The target is a PPC domain-containing DNA-binding protein from Chryseobacterium.

Target sequence: MNSQIVTGNLWTAHKIEDCYIVKLQDKANITEALNDFIAYEKIKSGNISGVGIVKEMTLRFLDPTVKQYLYTHLNNPIDVQDISGCISESEGKPVLFLNATMEWKNETTLSGQLMDAKVYGCTEFLFYSINNTEMFTEKCLNLGKTSSWSFN

Starting nanobody, numbered sequentially along its chain: QVQLVESGGRLVQTGGSLRLSCAASGDTLSEYDFGWFRQAPGKEREFVAAIRSDGNTTYYADSVAGRFTISRDNAKNTVALQMNSLKPEDTAIYYCAAARGLKKLGDYDYWGQGTQVTVSS

Co-folded model of the target and the binder:
């Protein structure tokens, strides 16, 4: 089993074959840290998933009641049950897409495209490489289009 | 019962900034969620921004995200909309709205009379 540790600004990654376990430190901006990891390891495509508590979160979603894409800003710490997404190339550069799902106010599930958030404590991500294909690129680009807000 | 009065609308040049204010009077306003809507001539009224009573949850239409900032001052019973990098498309009458325990972003109980914002080329 070949493994190695790579360290960047506010993140550490353990590489095991085609997989990485990426740990983000407290106060890291998630998108900044993950994009730094992507650049450092020259990642071109793959899937990423993670969990953790975050704050100062910005989500983008389609609200069915006003039928518009909205940005919501949630400043307080919140336990995100799932952060999932992908990395693919667009115009020769890697592009990261993330969705977040959480229970909000005990009555609703909030889901949307995670535009950014700050780590509160620690977040951990699993990344694994997937060969870039037209099918994978199309799926990755469509992730944000299915996000919605629910106020039961 | 809640009354809302908007102010601050005026003519401004493209790229300019403008701050709208909504003065609220009535019951316990700290428990209310507030929103801003706008209506351009010949168009339906559209959502612009909202802020929840906790002051920590805000919403913005995609067309204004990054340019507009909603805020509230419970001590002064005011809600503000800071509008930067204004475009001619932002020309509209801007309305303040309020609801207690907002369930849907379009469902407000109280509305102001509006303030005209005009953005020139």
């Amino acid at each position: 089993m070949n493994s190695q540790i790579v360290t960047g600004n506010l993140w550490t990654a353990h590489k095991i074959e085609d997989c990485y376990i990426v740990k983000l430190q407290d106060k890291a901006n998630i998108t900044e840290a993950l994009n730094d990891f992507i650049a450092y390891e020259k990642i071109k495509s793959g899937n990423i998933s993670g969990v953790g508590i975050v704050k100062e979160m910005t989500l983008r979603f389609l609200d069915p009641t006003v039928k518009q894409y909205l940005y919501t800003h949630l400043n307080n710490p919140i336990d995100v049950q799932d952060i999932s997404g992908c990395i693919s190339e667009s115009e020769g550069k890697p592009v990261l897409f993330l969705n977040a799902t959480m229970e909000w106010k005990n009555e609703t599930t909030l889901s949307g495209q995670l535009m950014d958030a700050k780590v509160y404590g620690c977040t951990e991500f699993l990344f694994y490489s997937i060969n870039n294909t037209e099918m994978f690129t199309e799926k990755c680009l469509n992730l944000g289009k299915t996000s919605s807000w629910s106020f039961n | 019962q809640v009354q809302l009065v908007e102010s601050g609308g005026r003519l401004v040049q493209t790229g300019g900034s403008l701050r709208l204010s909504c003065a609220a009077s009535g019951d316990t306003l700290s428990e209310y969620d507030f929103g801003w809507f706008r209506q351009a001539p010949g168009k339906e009224r559209e959502f612009v921004a909202a802020i929840r009573s906790d002051g920590n949850t805000t919403y913005y239409a995609d067309s204004v995200a990054g340019r507009f900032t909603i805020s509230r001052d419970n001590a002064k019973n005011t809600v503000a909309l800071q509008m930067n990098s204004l475009k001619p498309e932002d020309t509209a009458i801007y309305y303040c709205a309020a609801a207690r325990g907002l369930k849907k972003l379009g469902d407000y109980d109280y509305w102001g009379q509006g303030t005209q914002v005009t953005v020139s080329s």

All structures and binding effects here come from computation, not measurement.

## Variant 1: K104S

Problem: Lys104, in the binder's CDR3 loop, rests against target Thr65. What happens when it shrinks to serine?

Solution: Computed binding is essentially unchanged, and the working design keeps lysine. Serine still meets Thr65, which suggests that this contact needs neither a long side chain nor a positive charge.

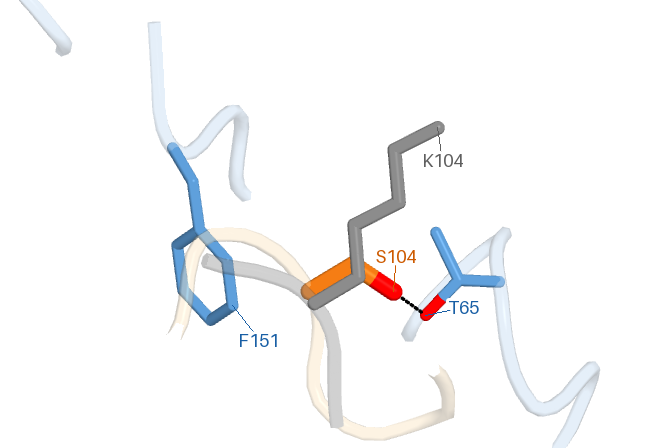
K104S near target Thr65 and Phe151, with the old side chain gray, the new one orange and target residues blue. In every panel, a dashed line is a polar contact in that particular model; the text follows the consensus of the predictions, so the two can differ.

## Variant 2: G106F

Problem: Binder Gly106, also in CDR3, only grazes target Thr65 and Val66. What does a phenylalanine ring do here?

Solution: The swap is predicted to impair binding, so glycine stays. The ring lies against target Asp63, Val66 and Leu70, but binder Phe47 loses its contact with Val66, and binder Lys104 loses Thr65. The new packing seems to cost more than it adds.

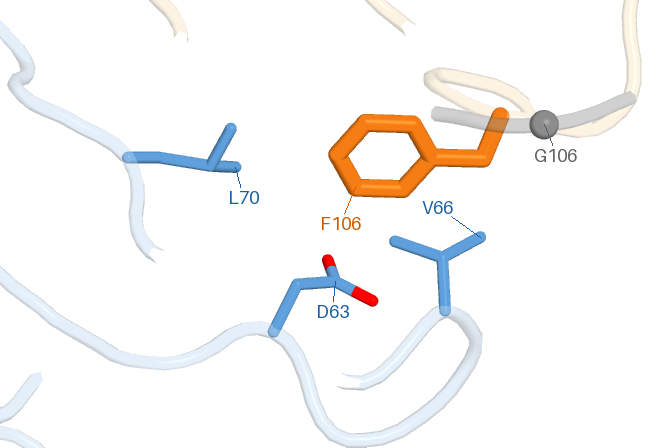
G106F with target Asp63, Val66 and Leu70.

## Variant 3: L105T

Problem: Leu105 in CDR3 brushes target Asp63, Thr65, Val66 and Leu70. How does the smaller, more polar threonine compare?

Solution: Computed binding goes down sharply, and leucine is retained. The variant cannot be placed reliably on the target, so there are no new contacts to interpret. Leucine may support the loop's shape in a way its light contacts do not reveal.

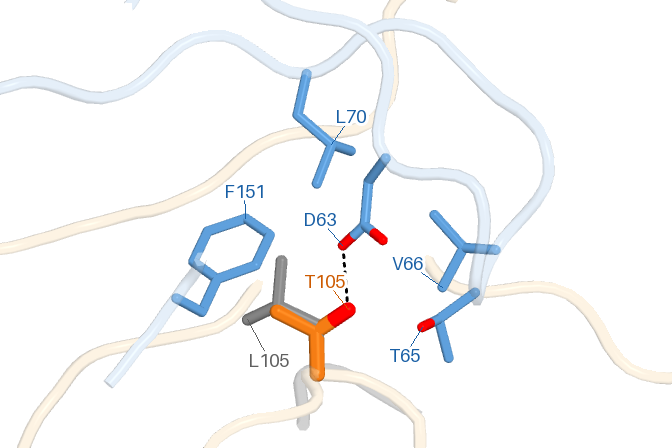
L105T with target Asp63, Thr65, Val66, Leu70 and Phe151.

## Variant 4: Y59N

Problem: In the binder's CDR2, Tyr59 lies against target Thr72 and Trp149. What follows from trading its ring for asparagine's small amide?

Solution: This variant is a better predicted binder, and Y59N enters the working design. Asn59 makes a hydrogen bond to Thr72 in place of the ring's packing. Meanwhile, binder Asn56 stops packing against target Asn75, and binder Thr58 loses a backbone hydrogen bond to Thr72. A compact polar partner apparently suits Thr72 well enough to outweigh these losses.

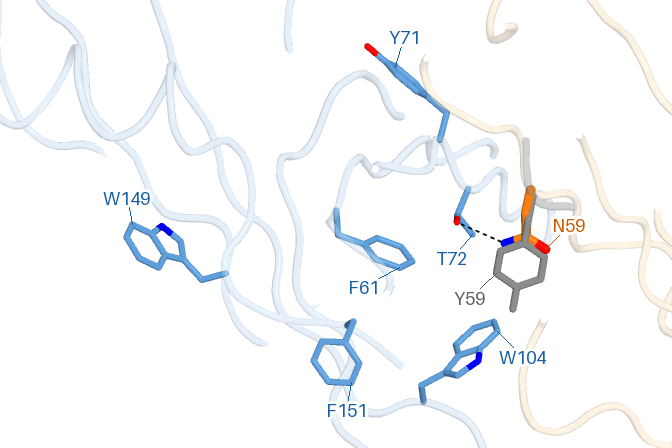
Y59N with target residues including Thr72, Trp104 and Trp149.

## Variant 5: N56M

Problem: Asn56 in CDR2 pairs backbone to backbone with target Asn75 and touches Asn76. How does a flexible, nonpolar methionine fare?

Solution: Computed binding goes down, and the swap is dropped. Met56 preserves the backbone hydrogen bond and lies against both target asparagines. These polar neighbours may prefer a side chain that hydrogen bonds readily.

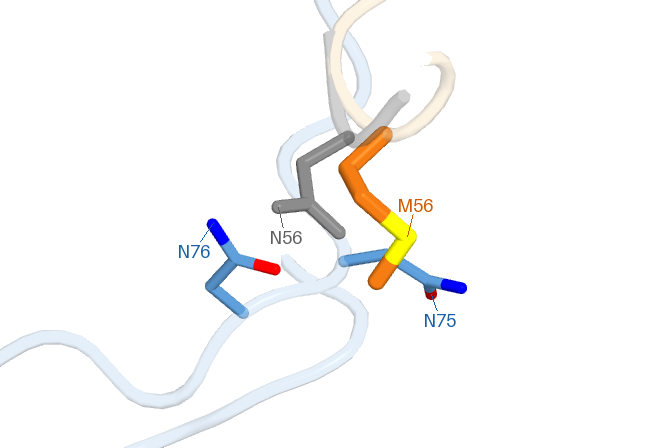
N56M beside target Asn75 and Asn76.

## Variant 6: G106Y

Problem: Binder Gly106 makes only glancing contact with target Thr65 and Val66. What if it becomes tyrosine, a ring with a hydroxyl?

Solution: The result is a far poorer predicted binder, so glycine remains. Tyr106 meets Val66, and binder Asn56 gains a hydrogen bond to target Asn76. However, binder Phe47 loses its backbone hydrogen bond to target Gln68, and binder Lys104 leaves Thr65. As with phenylalanine, replacing glycine appears to disturb nearby contacts.

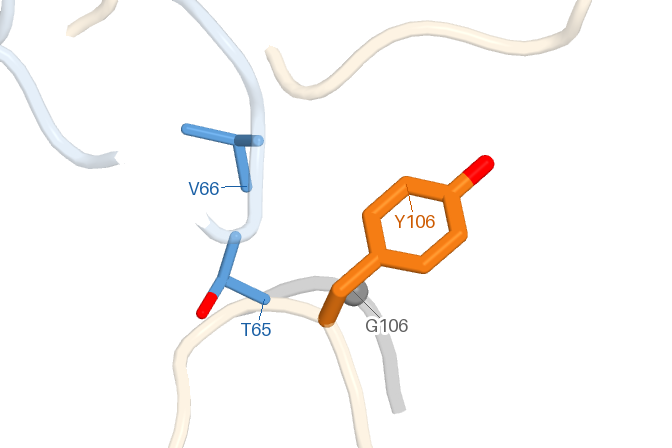
G106Y beside target Thr65 and Val66.

## Variant 7: T58H

Problem: Thr58 in CDR2 shares a backbone hydrogen bond with target His73. What is the effect of histidine in its place?

Solution: T58H is predicted to impair binding and is not adopted. His58 keeps the backbone bond and adds packing against His73, so the contacts do not explain the decline.

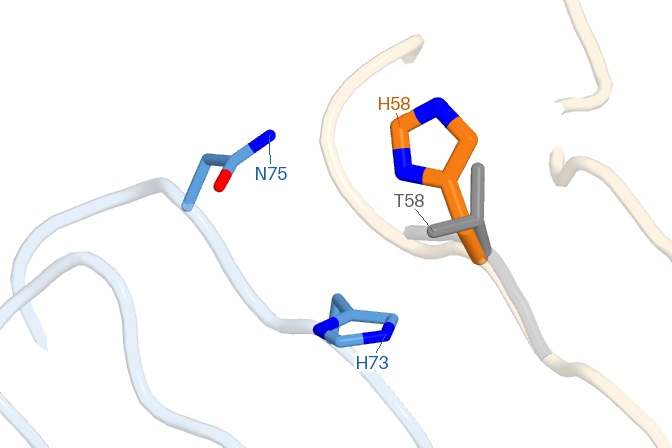
T58H with target His73 and Asn75.

## Variant 8: T57E

Problem: Thr57 in CDR2 sits against target Leu74. How does a longer, negatively charged glutamate do?

Solution: Computed binding goes up, and T57E joins Y59N in the working design. Glu57 touches target Thr72 as well as Leu74. Its longer reach probably helps, and its charge may suit the nearby target Lys105.

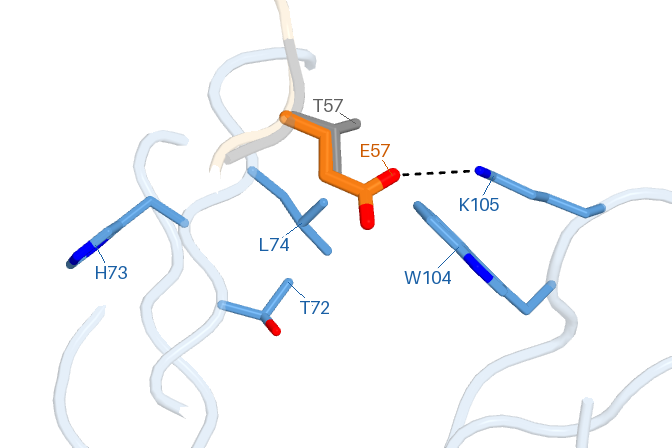
T57E with target Thr72, His73, Leu74, Trp104 and Lys105.

## Variant 9: N56H

Problem: Binder Asn56 still pairs with the backbone of target Asn75, and now hydrogen bonds to Asn76 as well as touching it. What does histidine change?

Solution: Predicted binding holds about level, so asparagine stays. His56 keeps the backbone pairing and the Asn76 packing, but its other hydrogen bond moves to Asn75. Binder Gly55 also gains a backbone hydrogen bond to Asn75. Alongside the methionine result, this suggests that polarity matters more here than exact shape.

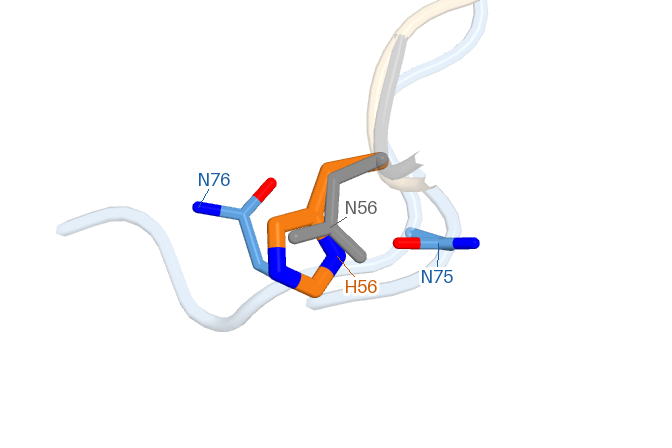
N56H beside target Asn75 and Asn76.

## Variant 10: N59D

Problem: Binder Asn59 hydrogen bonds to target Thr72. What happens with aspartate, nearly identical in shape but negatively charged?

Solution: Computed binding goes down steeply, and Asn59 is kept. The nanobody is modelled in a different pose, where Asp59 forms a salt bridge with target Lys55, touches Pro77 and hydrogen bonds to Tyr120. The original site accommodates neutral tyrosine and asparagine, so it may tolerate a negative charge poorly.

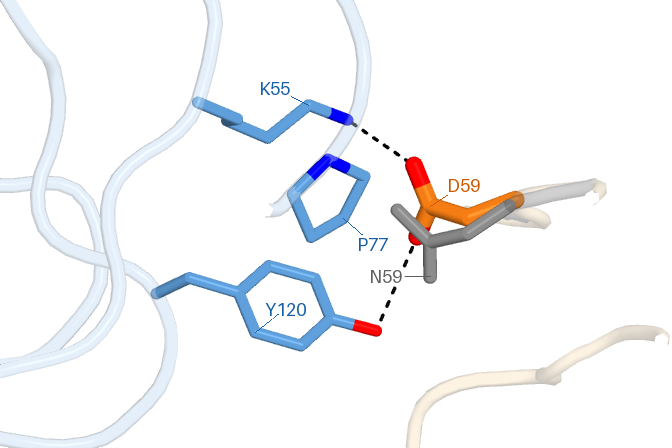
N59D with target Lys55, Pro77 and Tyr120, the old binder laid onto the new pose.

## Variant 11: G106P

Problem: Binder Gly106, lightly touching target Thr65 and Val66, allows its backbone unusual freedom. What comes of a rigid proline there?

Solution: The variant is a poorer predicted binder and is set aside. Pro106 makes no consistent contact with the target, while binder Phe47 loses both its Val66 packing and its backbone hydrogen bond to target Gln68. Proline and the aromatic swaps all disturb Phe47, so the loop probably relies on glycine's small size or flexibility.

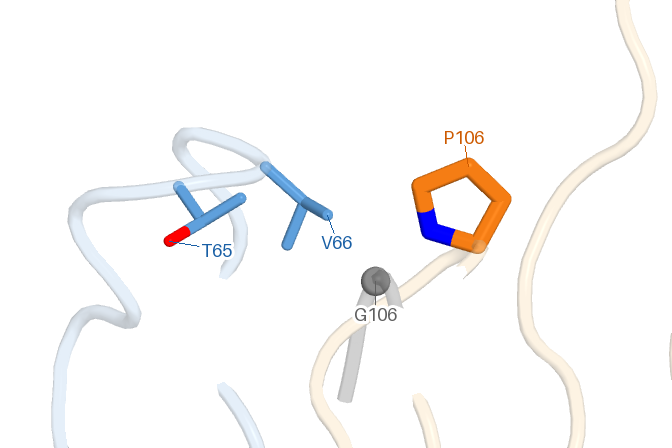
G106P near target Thr65 and Val66.

## Variant 12: T58W

Problem: Binder Thr58 holds target His73 through their backbones. How does tryptophan, the largest side chain, fare at this position?

Solution: T58W is predicted to improve binding and is carried into the working design. Trp58 retains the backbone bond and lies across target His73 and Asn75. Binder Asn56 gains packing and a hydrogen bond with Asn75, although binder Glu57 loses touch with target Thr72. Histidine reaches only His73, so the advantage plausibly comes from a ring system broad enough to span both residues.

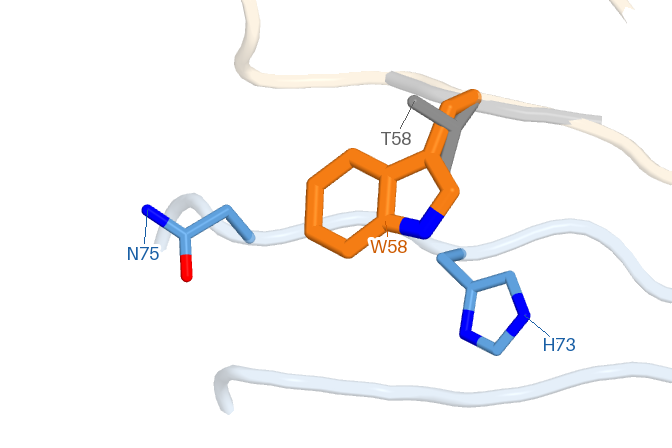
T58W with target His73 and Asn75.

## Variant 13: E57H

Problem: In the current working design, Glu57 touches target Leu74 and forms a salt bridge with target Lys105. What does a swap to histidine bring?

Solution: Computed binding goes down, so glutamate stays. His57 keeps the Leu74 contact but lacks the salt bridge. Binder Arg52 no longer sits close to the similarly charged Lys105, yet that relief seems too small to make up for the lost attraction.

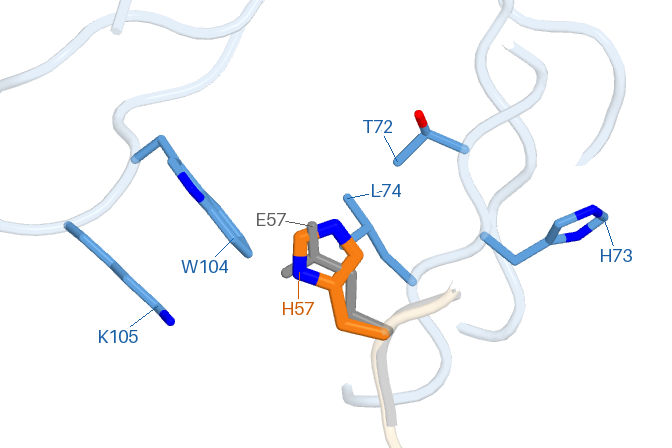
E57H with target residues including Leu74, Trp104 and Lys105.

## Variant 14: E57D

Problem: Binder Glu57 reaches target Leu74 and Lys105. What if aspartate carries the same charge on a side chain one carbon shorter?

Solution: E57D makes a poorer predicted binder and is left out. Asp57 keeps the salt bridge and the Leu74 contact and also touches target Trp104, but binder Asn56 loses its packing against target Asn75. Charge alone seems insufficient, and glutamate's length may let the bridge form without shifting its neighbour.

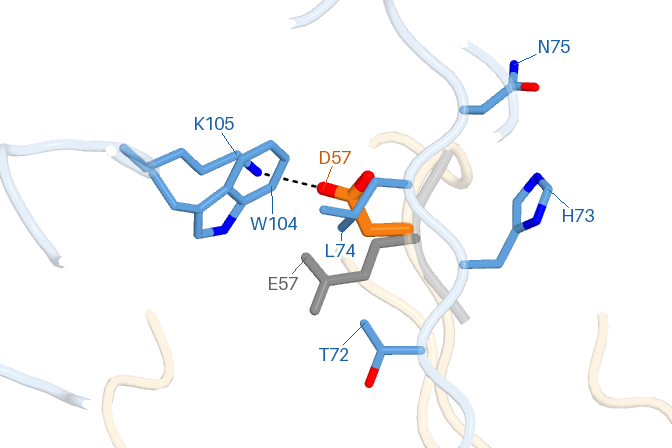
E57D with target residues including Leu74, Asn75, Trp104 and Lys105.

## Variant 15: L105F

Problem: Binder Leu105 skims target Asp63, Thr65, Val66 and Leu70. How does phenylalanine, still hydrophobic but larger, compare?

Solution: The swap is predicted to impair binding, and leucine remains. Phe105 sits more fully against Asp63, Val66 and Leu70, so the contacts offer no clear explanation. Since threonine also fares worse, the position may need leucine's particular size and shape.

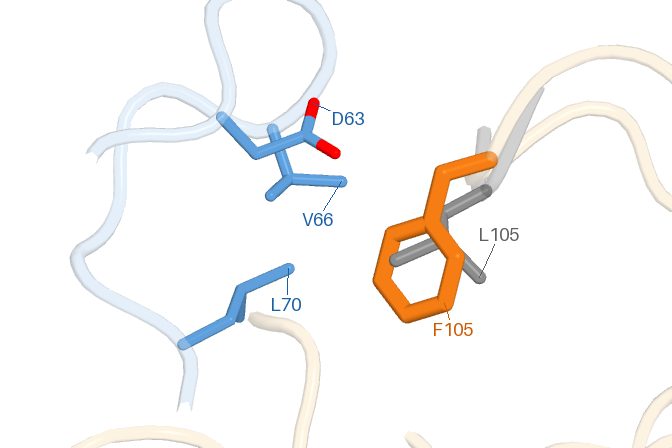
L105F with target Asp63, Val66 and Leu70.

## What this target wants

The best design overall carries T57E, T58W and Y59N, all in CDR2. It is a far better predicted binder than the start, and its interface is modelled with confidence.

Final sequence: QVQLVESGGRLVQTGGSLRLSCAASGDTLSEYDFGWFRQAPGKEREFVAAIRSDGNEWNYADSVAGRFTISRDNAKNTVALQMNSLKPEDTAIYYCAAARGLKKLGDYDYWGQGTQVTVSS

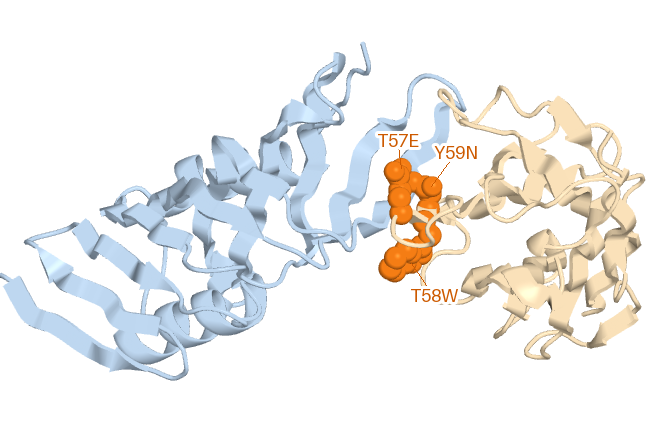
The whole final complex, with the target pale blue, the binder pale orange and the side chains changed by T57E, T58W and Y59N as orange spheres.

The predictions favor a binder that pairs its backbone with the target stretch from Tyr69 to Asn75. Binder positions 56, 58, 60 and 62 bond in this way to target Asn75, His73, Tyr71 and Tyr69, respectively. In the framework, which no variant tests, Asp62 also forms a salt bridge with target Arg60, and Phe47 covers target Val66 and Leu70.

Along CDR2, the favored side chains are a polar asparagine or histidine at 56, glutamate at 57 to reach target Leu74 and Lys105, tryptophan at 58 to span target His73 and Asn75, and neutral asparagine at 59 to hydrogen bond with target Thr72. In CDR3, the predictions favor keeping Leu105 and Gly106, while position 104 accepts lysine or serine.

They argue against methionine at 56, histidine or aspartate at 57, histidine at 58, phenylalanine at 105, and phenylalanine or proline at 106. They weigh most heavily against aspartate at 59, threonine at 105 and tyrosine at 106. Extra contact alone does not raise computed binding, especially when it displaces contacts the binder already makes.